User: The target is the Microcin J25-processing protein McjB C-terminal domain-containing protein from Frankiaceae: MVAVPVVAVARGLTRLPPRRLRRVMEMLAAGTRPAGYGQTLAAMEAVTAVSRTCRGQAGCLPRAVATALFCRVSGRWPTWRTGVRVAGSFAAHAWVEADGLTVGESFPPDAFRPVITVRSRPRGRVRSR

The starting design is a 67-residue minibinder: MSEEELKKELNEIFKEYKEKGDEKDPDLYKKLMSILKKLKKAKFKDPDEQFGLIFGFQLFIYYRFEN

Where do they meet?

Advisor: The binder's third helix lies along a largely nonpolar surface formed by target Pro18, Leu21, Leu61, Thr82, Val115 and Ile116, with several arginines around it. Its first helix reaches a target loop carrying Gly88 and Phe90. All structures and binding outcomes here are computational estimates, and none has been measured. Each mutant is built on and compared with the best design so far, called the template.

User: What does Y62E do?

Advisor: Predicted binding is essentially unchanged, so the template stays. In helix 3, binder Tyr62 rests against target Arg19, Val115 and Ile116 and hydrogen-bonds to Arg22. Glutamate touches only target Pro18 and Arg19. Its negative charge may suit the nearby arginines enough to offset the lost contacts, though no salt bridge appears.

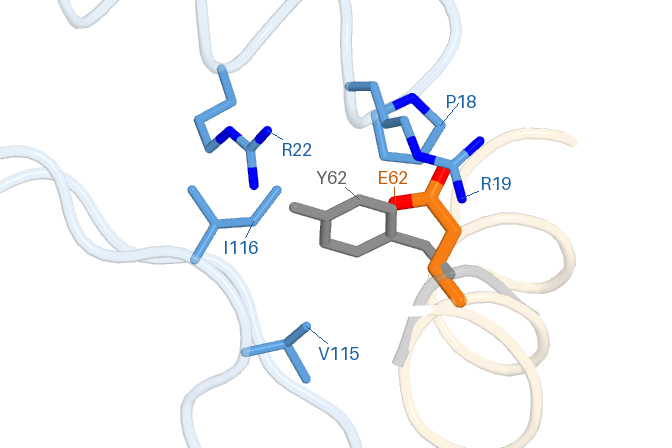
Y62E with target Pro18, Arg19, Arg22, Val115 and Ile116, showing the old side chain in gray, the new in orange and target residues in blue. In every panel, a dashed line is a polar contact in that particular model; some don't hold up in repeat predictions, and the text doesn't count them.

User: What about F55S with Y63E?

Advisor: The pair is predicted to weaken binding greatly and is dropped. In the template's third helix, Phe55 sits against target Pro18, Leu21, Leu61 and Thr82, while binder Tyr63 touches target Val115 and hydrogen-bonds to Arg113. The mutant cannot be placed reliably, so its contacts are unknown. Removing a large nonpolar ring is a plausible cause, but this pair cannot separate the two swaps.

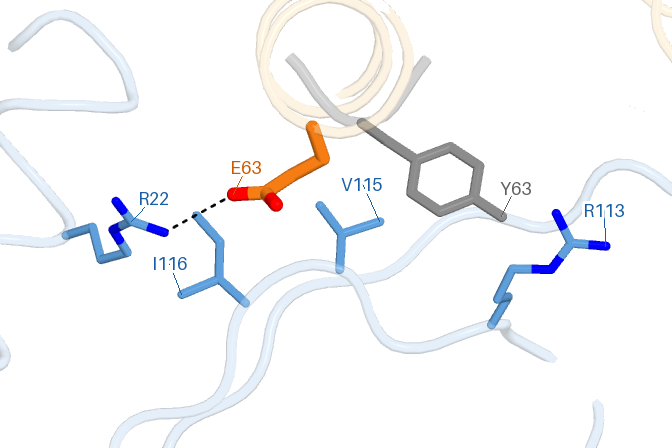
Y63E with target Arg22, Arg113, Val115 and Ile116.

User: And D48F with F51L?

Advisor: The predicted effect is neutral, and neither is kept. Early in helix 3, binder Asp48 forms a salt bridge with target Arg11 and a hydrogen bond to Thr53. Phenylalanine simply leans on both, perhaps trading polar bonds for surface coverage. Binder Leu51 only grazes target Arg15, which the original ring lies against.

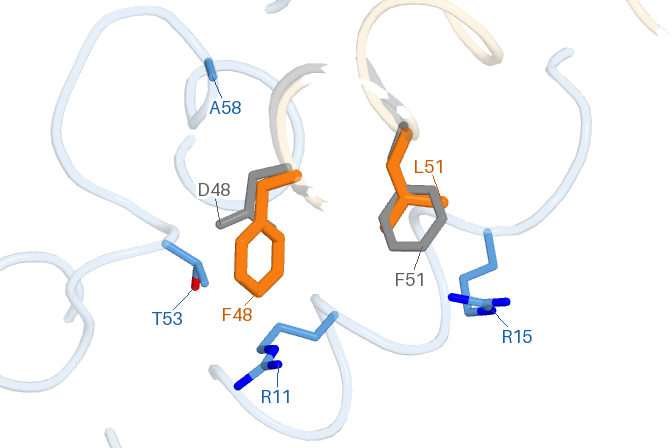
D48F and F51L with target Arg11, Arg15, Thr53 and Ala58.

User: How does Q58E fare?

Advisor: It roughly matches the template in silico and is set aside. Binder Gln58, in helix 3, touches target Pro17 and Pro18, and the similarly sized glutamate keeps only Pro18. Prolines offer the new charge no partner.

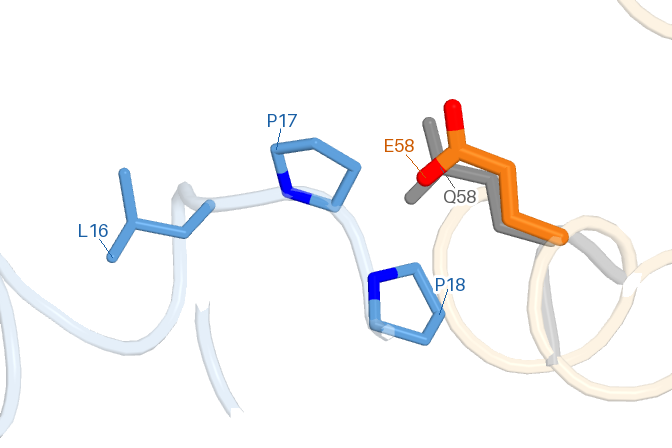
Q58E beside target Leu16, Pro17 and Pro18.

User: What happens with L59F?

Advisor: There is no clear predicted gain or loss, so leucine stays. From helix 3, binder Leu59 reaches target Pro18, Thr82, Gly83, Val84, Val115 and Ile116. Phenylalanine keeps Pro18, Thr82 and Ile116, while neighboring binder Phe55 loses target Pro18 and Thr82. The larger ring seems to compete for surface already covered.

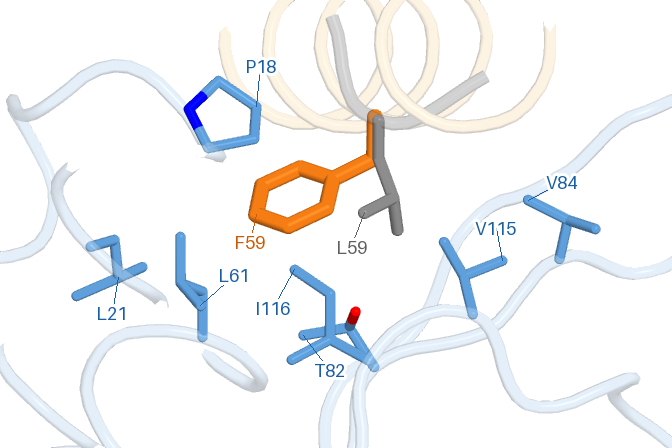
L59F among target Pro18, Thr82, Val84, Val115 and Ile116.

User: And Y63D?

Advisor: Predicted binding is improved, and this mutant becomes the template. Near the end of helix 3, the tyrosine's hydrogen bond to target Arg113 gives way to a salt bridge, and contact with target Val115 remains. Pairing opposite charges probably explains the gain. It also casts suspicion on F55S in the earlier pair, although glutamate need not behave like aspartate.

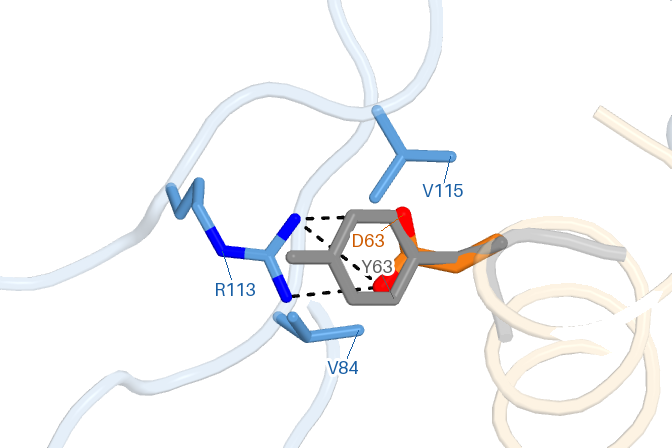
Y63D with target Val84, Arg113 and Val115.

User: What does G56I do?

Advisor: The predicted effect is negligible, and glycine stays. Binder Gly56, in the middle of helix 3, scarcely reaches target Phe90 and Ala92, whereas isoleucine settles against Ala91 and Ala92. Binder Phe55 also gains target Ala92 but loses Pro18 and Leu21, so the changes may cancel.

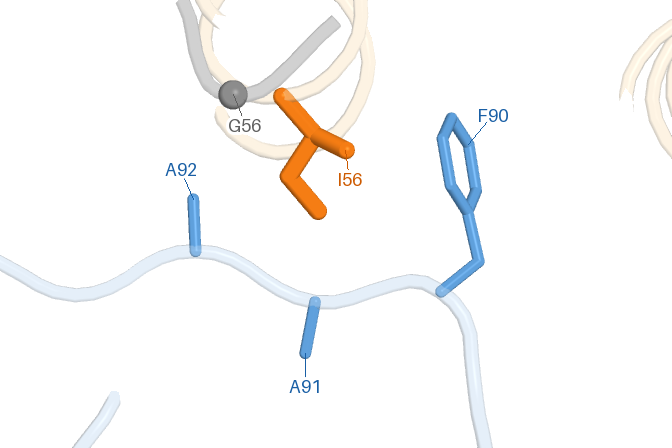
G56I beside target Phe90, Ala91 and Ala92.

User: How about F55L?

Advisor: It underperforms the template in silico and is discarded. Leucine keeps target Leu61 and picks up Ala92, but gives up the ring's contacts with Pro18, Leu21 and Thr82. Binder Lys18 also loses its hydrogen bond to the backbone of target Gly88. Being nonpolar is apparently not enough here, and the patch seems to need the ring's breadth.

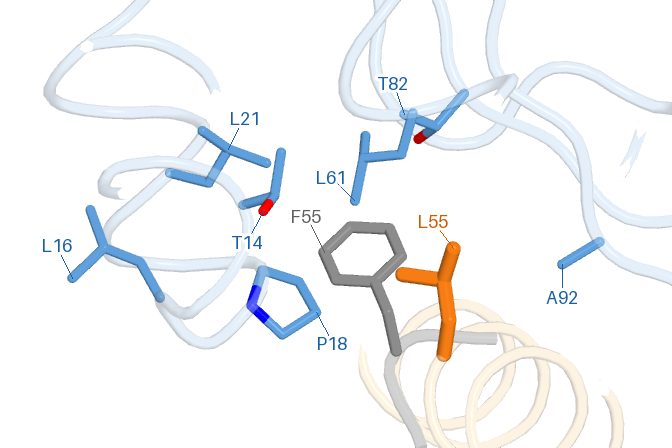
F55L among target Pro18, Leu21, Leu61, Thr82 and Ala92.

User: What comes of F51L with G52L?

Advisor: Together they are predicted to strengthen binding, and both enter the template. In helix 3, binder Leu51 touches target Arg15, as phenylalanine does. Binder Gly52 has no consistent partner, but leucine there reaches target Ala58 and Cys60. Filling that space is a likely benefit, and leucine also favors a helix more than glycine does, though neither swap is tested alone.

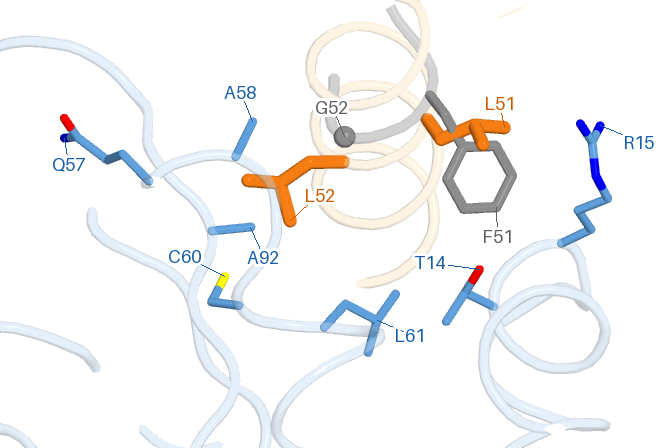
F51L and G52L with target Arg15, Ala58, Cys60, Leu61 and Ala92.

User: And F60M?

Advisor: This is a large predicted gain, and the template takes it on. Binder Phe60, in helix 3, contacts target Val84, Val86 and Phe90, while methionine keeps only Phe90. In helix 1, however, binder Phe14 trades target Val86 for Val84 and Ser89, and binder Tyr17 gains a hydrogen bond to target Arg113. A slimmer side chain may let the surrounding interface fit better, even while touching less itself.

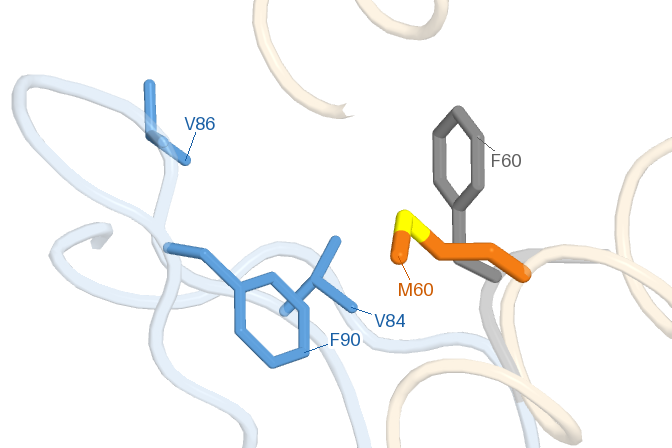
F60M with target Val84, Val86 and Phe90.

User: What does Q58W do?

Advisor: Predicted binding stays about level, so glutamine remains. Tryptophan keeps the contacts with target Pro17 and Pro18 and adds Leu16. With glutamate also tolerated earlier, this position seems fairly indifferent to size and charge.

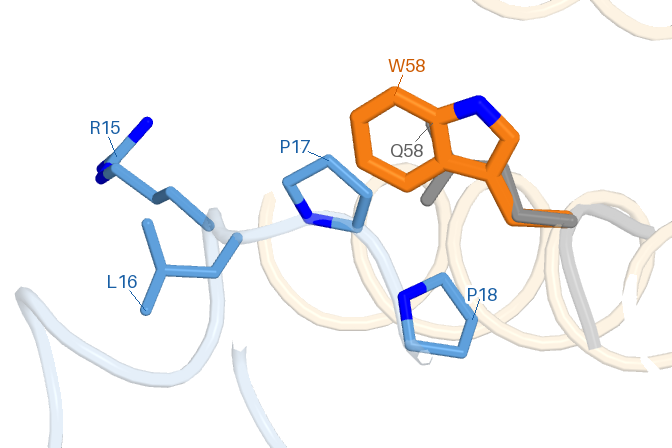
Q58W beside target Arg15, Leu16, Pro17 and Pro18.

User: How does F55E fare?

Advisor: The predicted effect is negative, and the template keeps Phe55. Glutamate retains target Leu61 but loses Pro18, Leu21 and Thr82, and binder Leu52 parts from target Ala92. Like leucine, it covers less of the patch than the ring, and it probably also pays for placing a charge in nonpolar surroundings.

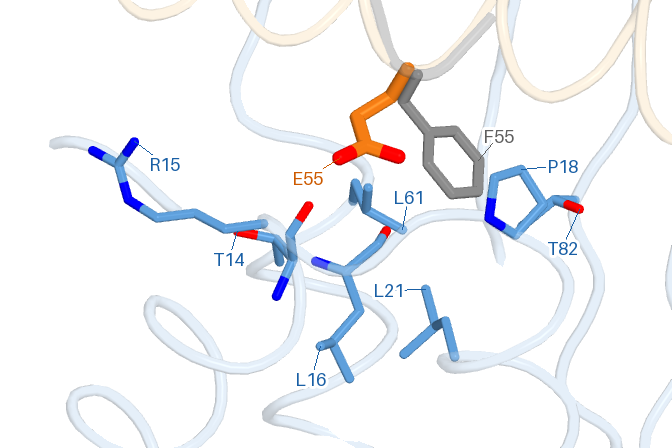
F55E among target Pro18, Leu21, Leu61 and Thr82.

User: What about D27A?

Advisor: Predicted binding is effectively unchanged, and the swap is left out. Binder position 27 lies in helix 2, where neither aspartate nor alanine makes lasting contact with the target, which probably explains the indifference.

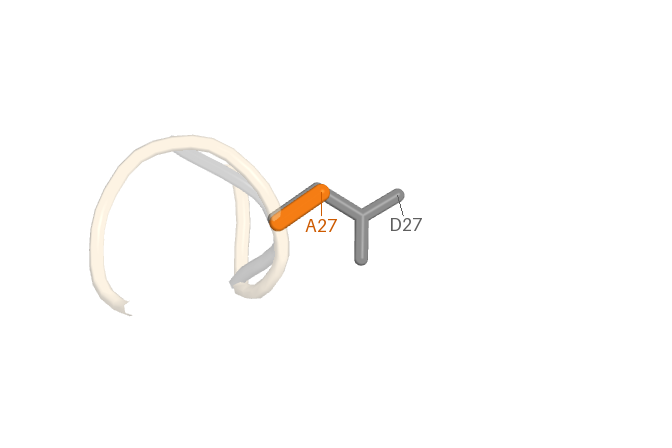
D27A, with no target residue near enough to draw.

User: And F57L?

Advisor: It performs much like the template in silico and is not adopted. Binder Phe57, in helix 3, lies against target Phe90, which leucine hardly reaches. Other binder side chains also surround that ring, so this contact may be dispensable.

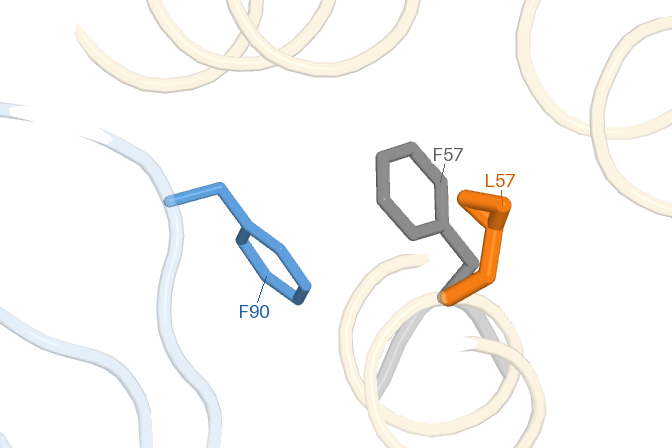
F57L beside target Phe90.

User: What happens with M60L?

Advisor: The predicted effect is neutral, so methionine stays. Leucine keeps target Phe90 and adds Val84, while binder Phe14 loses that valine and binder Tyr17 loses its hydrogen bond to target Arg113. This suggests that the earlier gain owes more to removing the bulky ring at binder position 60 than to that bond or to methionine itself.

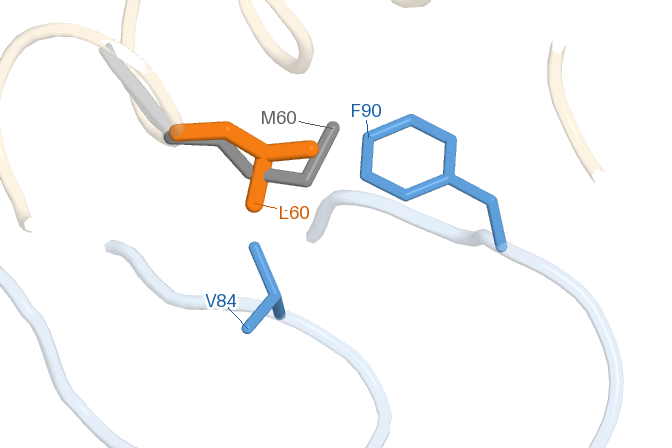
M60L with target Val84 and Phe90.

User: How about L51S?

Advisor: No real gain or loss is predicted, and the template stands. By now binder Leu51 only brushes target Arg15, and serine has no regular contact. That tolerance points toward Leu52 as the more useful half of the binder's earlier double swap.

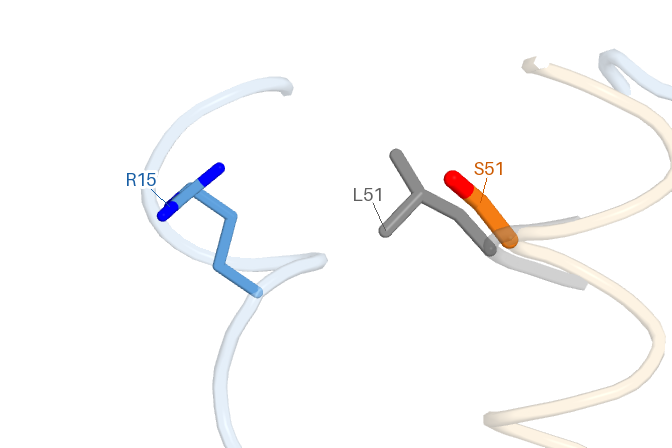
L51S beside target Arg15.

User: What does L53N do?

Advisor: Predicted binding holds about steady, and leucine is retained. At this helix 3 position, both side chains touch target Phe90. Asparagine is polar but similar in size, which may be enough to preserve the fit.

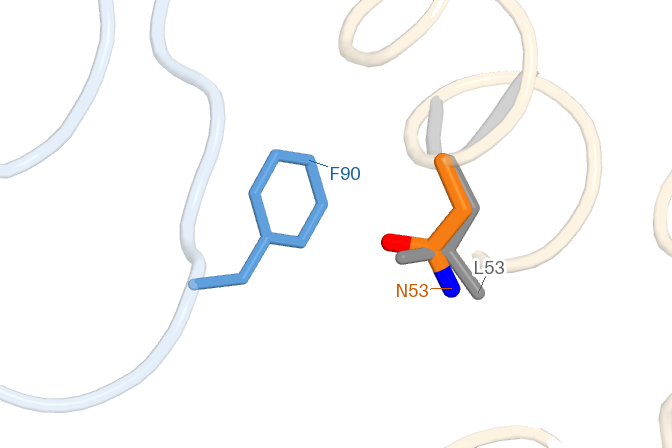
L53N beside target Phe90.

User: And F14N?

Advisor: It is about even with the template in silico and is not carried forward. In helix 1, binder Phe14 covers target Val84, Ser89 and Phe90, while asparagine keeps only Phe90. The hydrogen bonds from binder Tyr17 and Lys18 to target Arg113 and Gly88 also disappear. The contacts do not explain why this costs so little.

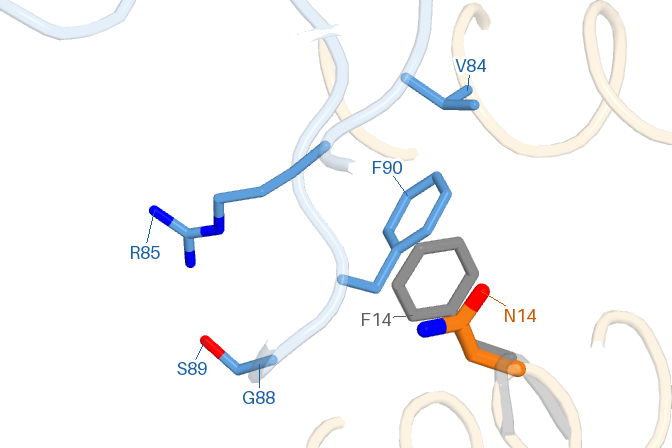
F14N with target Val84, Arg85, Gly88, Ser89 and Phe90.

User: How does Y62L fare?

Advisor: Predicted binding is about the same, so tyrosine stays. Leucine preserves contact with target Pro18, Arg19 and Ile116 but loses Val115 and the hydrogen bond to Arg22. As with glutamate here, neither the ring nor that bond appears essential.

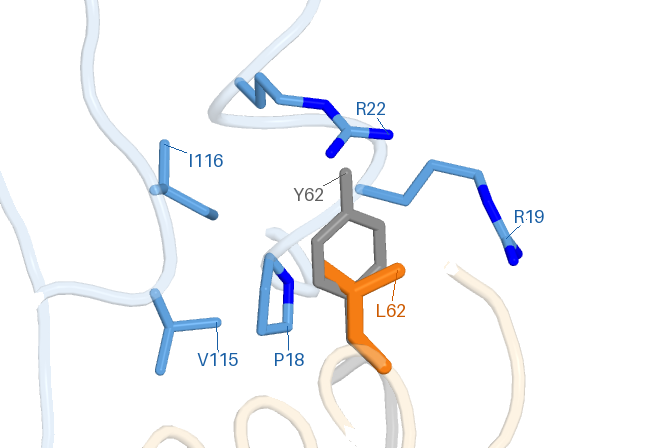
Y62L with target Pro18, Arg19, Arg22, Val115 and Ile116.

User: Which design is best overall?

Advisor: The one carrying F51L, G52L, F60M and Y63D, which far outperforms the starting design in silico and has a confidently modelled interface: MSEEELKKELNEIFKEYKEKGDEKDPDLYKKLMSILKKLKKAKFKDPDEQLLLIFGFQLMIYDRFEN

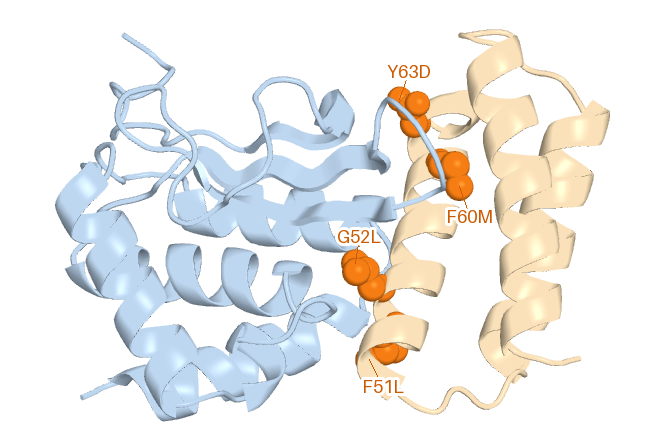
The final complex, with the target in pale blue, the binder in pale orange and side chains that differ from the start as orange spheres.

User: What does this target want from a binder?

Advisor: The predictions favor a helix with a nonpolar face and an acidic residue near its end. At its center, binder Phe55 spans target Pro18, Leu21, Leu61 and Thr82, supported by binder Leu59, where a larger ring adds nothing. They also favor leucine at binder position 52, reaching target Ala58 and Cys60, though that evidence comes from a paired swap. Binder position 60 does best with methionine or leucine against target Phe90, and binder position 63 with aspartate facing target Arg113.

The predictions argue against a smaller or charged side chain at binder position 55 and against phenylalanine at 60. Binder positions 14, 51, 53, 57, 58 and 62 tolerate the swaps tried, and extra bulk at 56 or 58 makes new contacts without improving predicted binding.